The target, a Dabb family protein from an Actinomycetota bacterium: MITHVVMMKLHDPADRVEAATRLRSMQGQIPELLSVEVLIDSLGRDGCFDLVLRSTHTDEHGLIGYLEHPVHQELLAWLRPRLADRAVVDAQ

The starting binder, a 125-residue nanobody: EVQLVESGGGLVQPGGSLRLSCAASGFDVFDAGMAWFRQAPGKEREGVSGIIRVLGRTYYADSVKGRFTISSDNAKNTVYLQMNSLRPEDTAVYYCARVKLTVSRLVSGLKPDYWGKGTLVTVSS

Predicted starting complex, target first:
């Protein structure tokens, strides 16, 4: 099982609730996405990212299948112009 | 429209360094596989290095390991190849490419789906 963790910095932090809603909505629409959790930064400290996604996948093929899935791609098309930065950790 | 624009090629003495840049548009380099390939006169195009940021992976051909470093700047949507300790056999046209996501750990497993126009690197002894 692979845990995929993505921290996201938005150009406009006011978008974080809509971004979280859209990210959470992928649950149940992508067979390769076993689970998804999204946490929103609530303290607003300088240097913090705005939200974090934690998703799980059976293996690396599953992670790639998720990344390439049309539902994820459509979400990413909305999200990408709003992203200022991303950081990724993949763990087993 | 996908575009890949290479720069930073030139003439350098053996043992010297160059930094190649590949400015991408029409997609986010974080979400794609990106690679450098090279073609020397009379040879087939070969993979040199790759980076897949969304999978946390970097790739190097054995011939360049320890001398070349691939990196990316997400804010500029740009991929770089730092080439140190250059040798005459590194002389080639270097191409930036977008590559499909893959489970392969080998540069030979990188499969391009889009190519830049290339930038010439000449290492003259």
């Amino acid at each position: 099982m692979i845990t995929h963790v993505v921290m996201m910095k938005l150009h406009d932090p006011a978008d974080r609730v809509e971004a979280a809603t859209r990210l959470r909505s992928m649950q149940g629409q992508i067979p390769e996405l076993l689970s998804v959790e999204v946490l929103i930064d609530s303290l607003g400290r300088d240097g913090c990212f705005d939200l974090v996604l934690r998703s799980t996948h059976t293996d690396e093929h599953g992670l790639i299948g998720y990344l390439e899935h049309p539902v994820h791609q459509e979400l990413l098309a909305w999200l990408r112009p709003r992203l200022a930065d991303r950081a990724v950790v993949d763990a087993q | 429209e996908v575009q890949l624009v290479e720069s930073g090629g030139g003439l350098v003495q053996p043992g010297g360094s160059l930094r190649l840049s590949c400015a991408a548009s029409g997609f986010d380099v974080f979400d794609a596989g990106m690679a450098w390939f090279r073609q020397a006169p009379g040879k087939e195009r070969e993979g040199v290095s790759g980076i897949i940021r969304v999978l946390g992976r970097t790739y190097y051909a054995d011939s360049v390991k320890g001398r070349f470093t691939i990196s990316s700047d997400n804010a500029k949507n740009t991929v770089y190849l730092q080439m140190n300790s250059l040798r005459p056999e590194d002389t080639a046209v270097y191409y930036c490419a977008r590559v499909k996501l893959t489970v392969s750990r080998l540069v030979s497993g990188l499969k391009p789906d889009y190519w830049g126009k290339g930038t010439l690197v000449t290492v003259s002894s």

The site spanned target helices and a strand. Hydrophobic L63, I64 and L67 formed a helical patch beside E60 and H61, while R80 and R86 supplied positive charge. Residues are numbered sequentially along each chain, not by an antibody scheme.

All three binding loops of the nanobody took part. In CDR1, D28 and D31 paired with the target arginines, and F30 lay against R86 and V88 on the strand. V54 and L55 of CDR2 covered the hydrophobic patch together with L101 of CDR3, while binder R57, V103 and R105 gathered around target E60.

Every structure and change in binding described here was predicted, not measured. Each trial mutated the best design so far, called the working design.

## Trial 1: T102A, V103F, R105F

Here T102A, V103F and R105F sharply lowered predicted binding. In CDR3, T102 had grazed target I64, V103 had rested against E60 and H61, and R105 had formed a salt bridge with E60. The variant could not be placed reliably. Two new aromatic rings may have crowded this polar edge, but no mutation was tested separately.

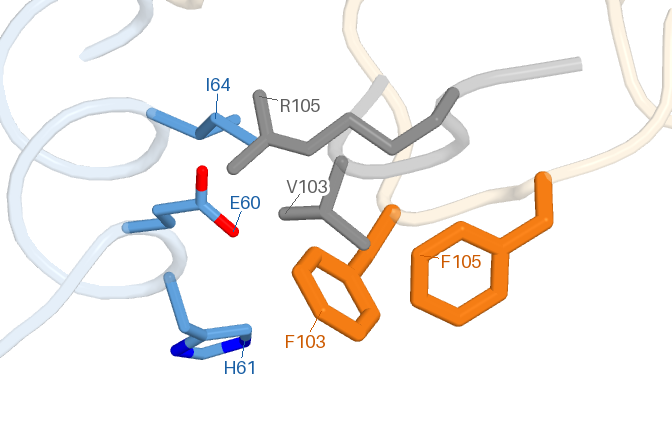
V103F and R105F near target E60, H61 and I64, with old side chains in gray, new ones in orange and target residues in blue. These views use one predicted model apiece and draw its polar contacts as dashes; the text follows the consensus of the predictions, so the two can differ.

## Trial 2: D28I, R105Y

For D28I with R105Y, the model expected binding to fall steeply. Binder D28 had touched target R80 and paired with R86, while R105 had paired with E60. Neither replacement carries a charge, so losing both salt bridges could explain why no dependable complex emerged.

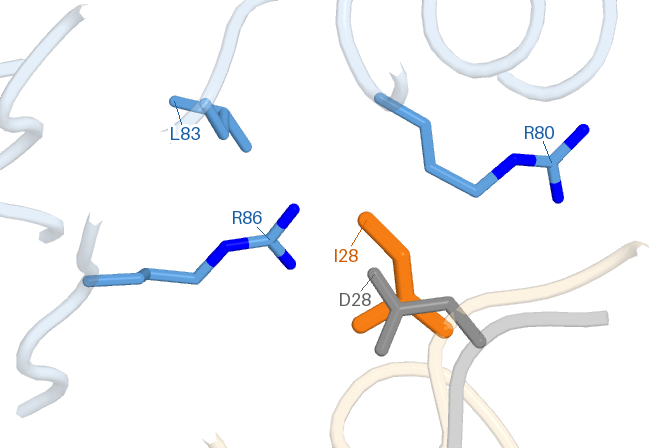
D28I beside target R80, L83 and R86.

## Trial 3: D31L, L55E

The D31L, L55E variant was predicted to bind far less tightly than the working design. Binder D31 had contacted target L76 and bridged to R80 and R86, and L55 had lain against L63 and I64. The new arrangement was uncertain, but removing an acid beside arginines and adding one beside hydrophobic residues were both plausible costs.

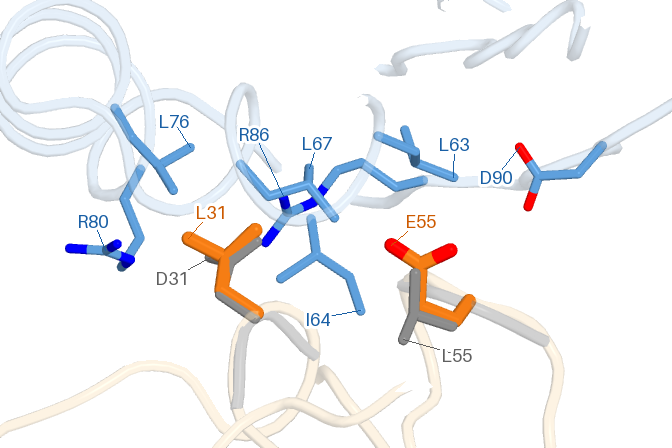
L55E and D31L overlaid on the earlier pose, with target L63, I64, L67, L76, R80, R86 and D90.

## Trial 4: R57K, V103P, R105E

With R57K, V103P and R105E, the binder was predicted to associate more readily with the target. K57 kept the salt bridge to target E60, and P103 retained contact with E60 and H61 while also reaching I64. E105, however, replaced a salt bridge with a negative charge close to E60, normally an unfavorable exchange. The contacts therefore did not clearly explain the gain. All three mutations entered the working design.

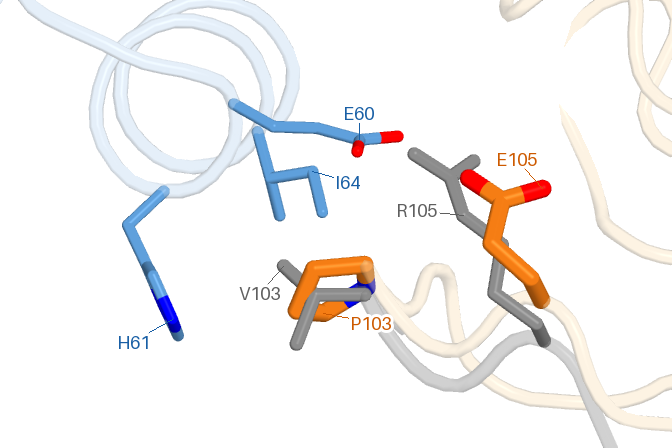
V103P and R105E beside target E60, H61 and I64.

## Trial 5: V54H

V54H was classed by the prediction as strongly affinity-reducing. The binder's valine had sat against target L67, and with histidine no convincing placement was found. A larger, more polar ring probably suited this hydrophobic contact poorly.

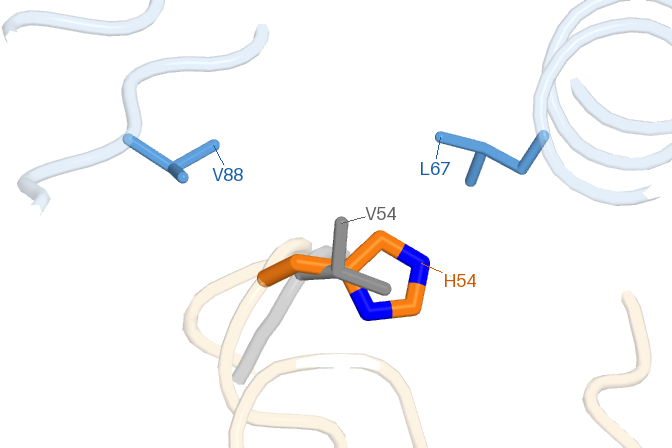
V54H overlaid on the earlier pose, with target L67 and V88.

## Trial 6: A32I, V54I, L55M

Here A32I, V54I and L55M greatly reduced modelled binding. A32 in CDR1 had made no consistent target contact, whereas V54 had touched L67 and L55 had spanned L63, I64 and L67. All three replacements were hydrophobic, which suggested a problem of shape, but without a reliable structure the cause could not be located.

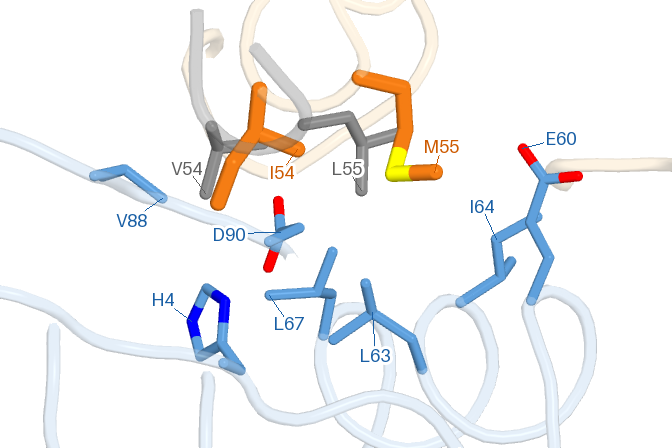
L55M and V54I with target residues including L63, I64, L67 and V88.

## Trial 7: F30Y, R53E, V54I

For F30Y, R53E and V54I, binding was expected to drop sharply. Binder F30 had leaned on target R86 and V88, R53 in CDR2 had brushed the same pair, and V54 had met L67. The variant's position was unresolved, leaving the added hydroxyl, the reversed charge and the extra bulk all as possible causes.

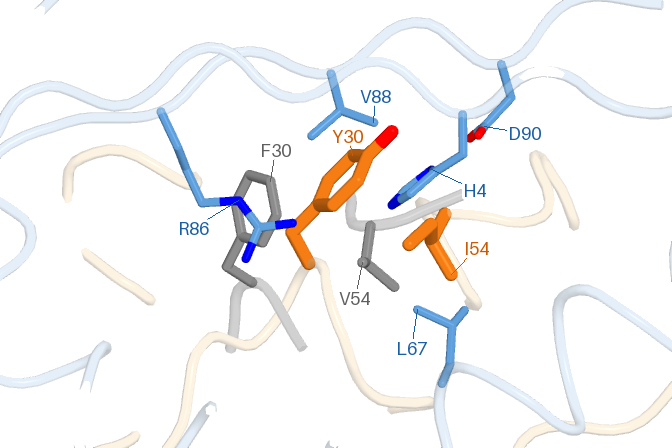
V54I and F30Y with target H4, L67, R86, V88 and D90.

## Trial 8: L55Y

Taken alone, L55Y was predicted to make binding much weaker. The binder's leucine had fitted against target L63, I64 and L67, and tyrosine gave no trustworthy complex. Its rigid ring and polar hydroxyl may have matched this aliphatic surface badly.

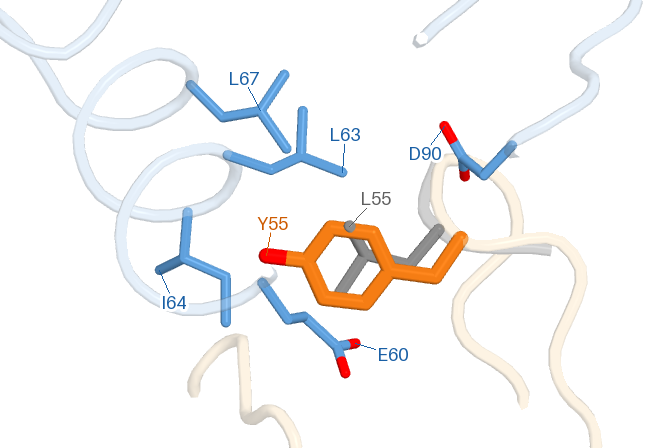
L55Y overlaid on the earlier pose, with target E60, L63, I64, L67 and D90.

## Trial 9: D28Q, L55R, T102S

Carrying D28Q, L55R and T102S, the binder was expected to associate far less readily. D28Q removed the charge that had paired with target R86, and L55R put a charge where leucine had met the hydrophobic patch. T102 had only skimmed target E60 and I64, so the first two seemed likelier causes, though the variant could not be positioned with confidence.

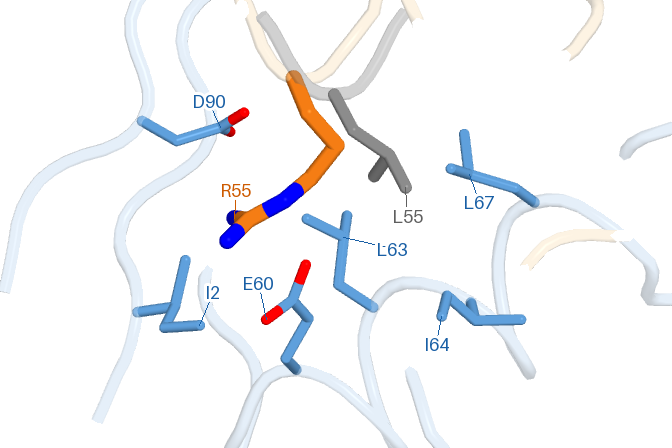
L55R overlaid on the earlier pose, with target I2, E60, L63, I64, L67 and D90.

## Trial 10: F27Y, F30L, L55F

The combination F27Y, F30L and L55F was computed to reduce affinity greatly. Binder F27 in CDR1 had no stable contact to lose. F30L removed the ring that had met target R86 and V88, while L55F introduced one where leucine had met L63, I64 and L67. Either could have spoiled the fit, but no clear binding geometry emerged.

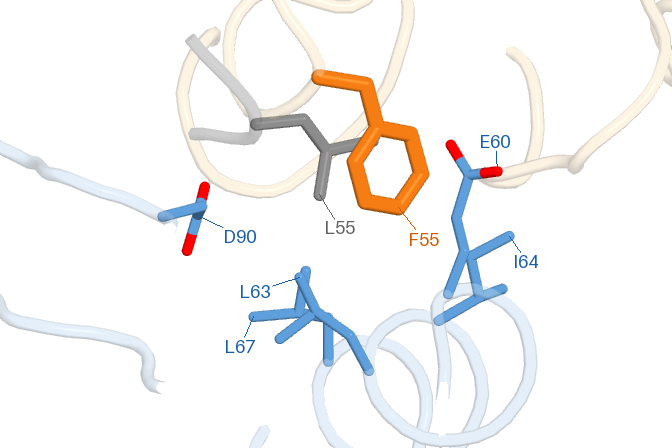
L55F with target E60, L63, I64, L67 and D90.

## Trial 11: D31S, K57E, L101M

Here D31S, K57E and L101M cut predicted binding severely, and the complex was left uncertain. D31S removed the acid paired with target R86, and K57E turned a partner of E60 into a like charge. These electrostatic changes offered a plausible explanation, although L101M also altered a side chain that had contacted target I64 and L67.

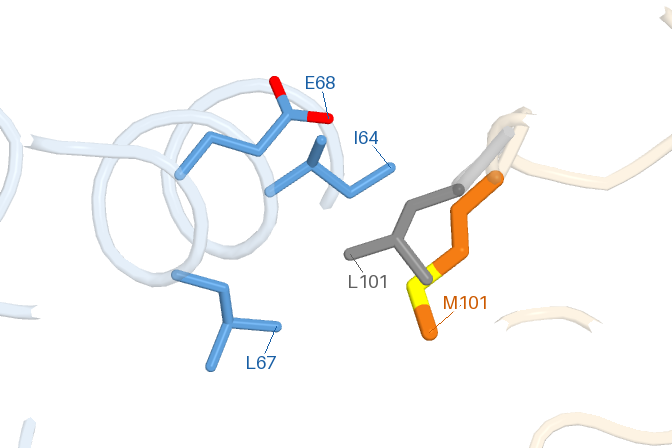
L101M overlaid on the earlier pose, with target I64, L67 and E68.

## Trial 12: L55R, T102L

For L55R with T102L, the model expected binding to fall. The binder adopted a different pose, in which neither new residue held a consistent target contact. L55's packing against L63, I64 and L67 was gone, as was T102's light touch on E60 and I64. The cost of burying arginine on a hydrophobic patch may have driven the shift.

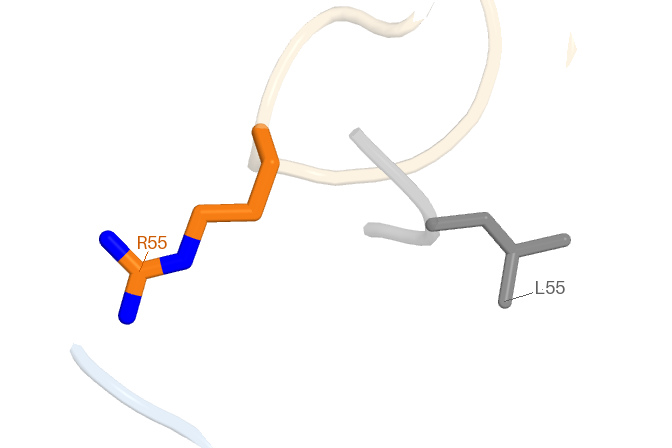
L55R with the old binder laid onto the new pose and no target residue near enough to draw.

## Trial 13: D31E, L55P

The D31E, L55P variant was predicted to bind less tightly than the working design. The pose changed again. Binder E31 lay against target L67, whereas D31 had met L76 and R86, and P55 had no lasting contact with the patch. Proline's short reach and constrained backbone could have been responsible, as could the longer acid.

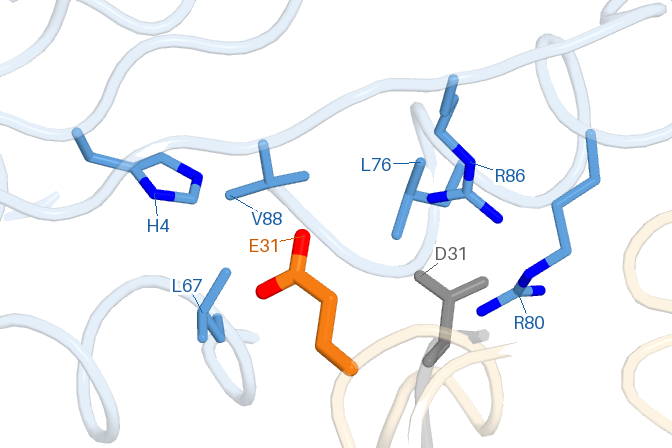
D31E with target H4, L67, L76, R80, R86 and V88.

## Trial 14: R53S

With R53S, the binder was modelled as associating less readily. R53 had made only glancing contact with target R86 and V88, and serine made none consistently. So marginal a contact hardly explained the loss, and the arginine may also have helped to shape CDR2.

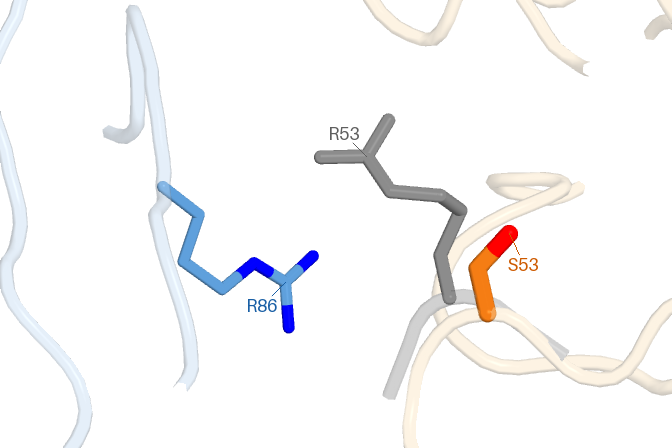
R53S near target R86.

## Trial 15: D28F

D28F was classed as strongly affinity-reducing in the prediction. Binder D28 had rested against target R80 and formed a salt bridge with R86, and the mutant had no well-defined placement. Made alone, this change supported the inference from D28I and D28Q that an acid suited this position, though the ring's bulk may also have hurt.

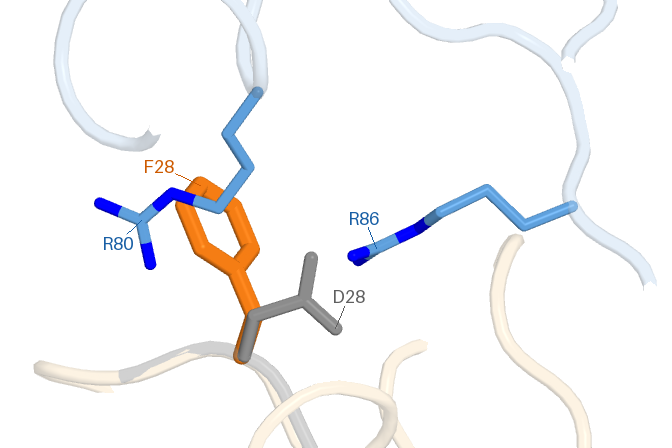
D28F overlaid on the earlier pose, with target R80 and R86.

## Trial 16: P103V

Here P103V raised predicted binding. The binder's original valine returned, touching target E60 and H61 but giving up proline's contact with I64. The contacts did not explain the gain, though valine may have allowed a more suitable CDR3 backbone. The reversion was kept, and it suggested that the benefit in trial 4 had come from R57K, R105E or both.

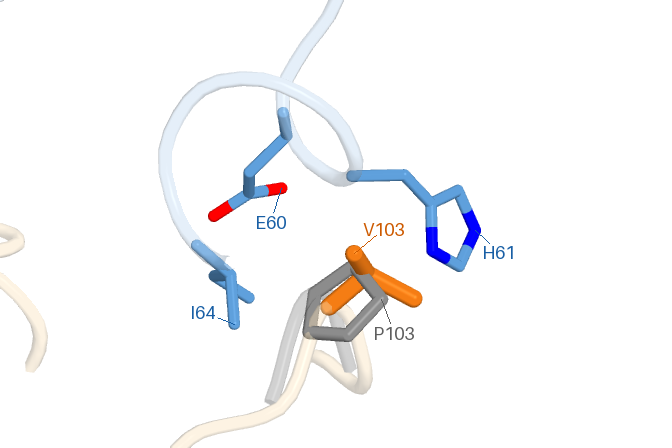
P103V beside target E60, H61 and I64.

## Trial 17: L55D

For L55D, the model expected a steep fall in binding. In the updated working design, L55 had contacted target L63 and I64, and with aspartate no credible complex formed. A short, charged side chain probably covered these residues poorly and was costly to remove from water.

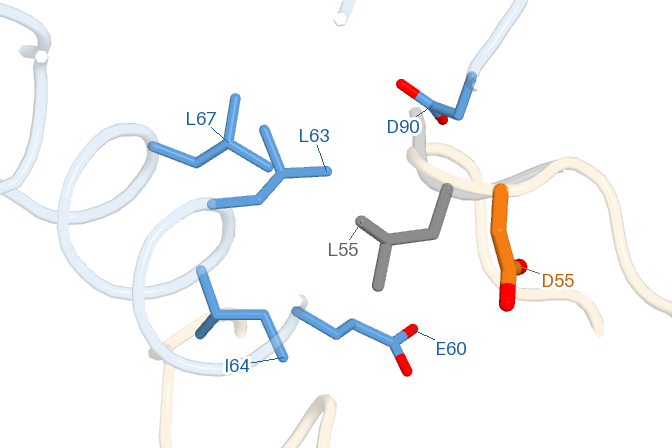
L55D overlaid on the earlier pose, with target E60, L63, I64, L67 and D90.

## Trial 18: A32I, L55M

The A32I, L55M variant was predicted to bind more tightly than the working design. Binder M55 lay against target I64 and L67, whereas leucine had met L63 and I64. I32, like alanine, made no consistent contact. Flexible methionine may have fitted the patch better, or isoleucine may have supported CDR1 indirectly. Both mutations were kept.

The same pair had fared very poorly in trial 6 alongside V54I. That cast suspicion on V54I, although the earlier variant also carried P103.

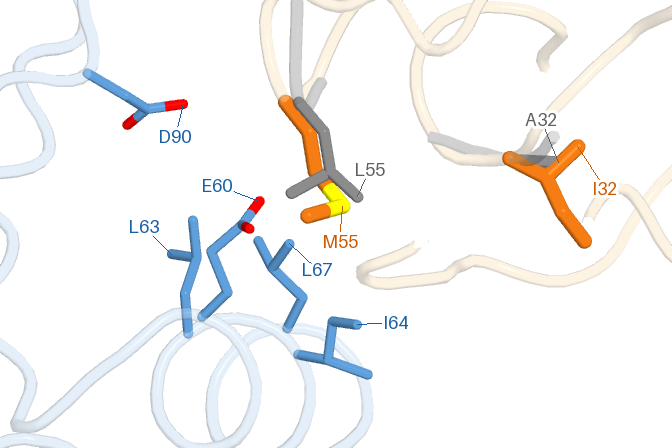
L55M and A32I with target E60, L63, I64, L67 and D90.

## What the predictions favored

The best design overall carried A32I, L55M, R57K and R105E: EVQLVESGGGLVQPGGSLRLSCAASGFDVFDIGMAWFRQAPGKEREGVSGIIRVMGKTYYADSVKGRFTISSDNAKNTVYLQMNSLRPEDTAVYYCARVKLTVSELVSGLKPDYWGKGTLVTVSS

It was predicted to bind far better than the starting nanobody, with moderate confidence in the modelled interface.

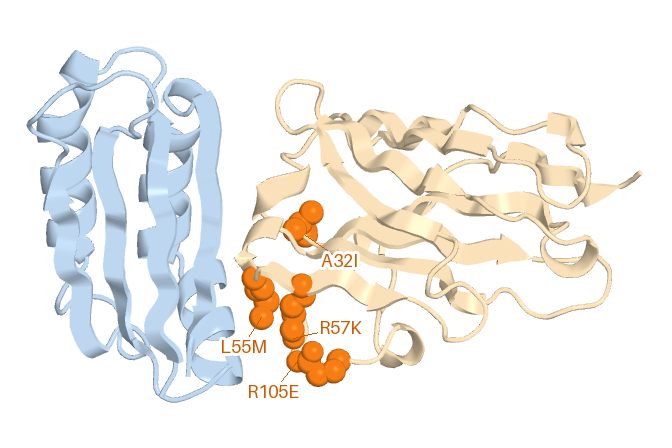
The final complex, with the target in pale blue, the binder in pale orange and the side chains of A32I, L55M, R57K and R105E as orange spheres.

Opposite target R80 and R86, the predictions favored aspartates at binder positions 28 and 31, with aromatic F30 against R86 and V88. Of these three, only D28 was tested alone. Nearby, arginine was preferred to serine at binder position 53 despite its slight contact.

On the hydrophobic helix, they favored nonpolar, nonaromatic binder side chains: a small valine at 54, methionine or leucine at 55, and leucine at 101, which also reached target E68 in the final design. Methionine's advantage was seen only together with I32. Histidine at 54 did badly, as did every variant with a charge, an aromatic ring or proline at 55.

Around target E60 and H61, the favored binder combination was a salt bridge from K57, valine rather than proline at 103, and E105, whose like charge was tolerated but never shown to help by itself. Overall, the predictions favored keeping acids opposite the target's arginines and avoiding charge or aromatic bulk over its hydrophobic patch.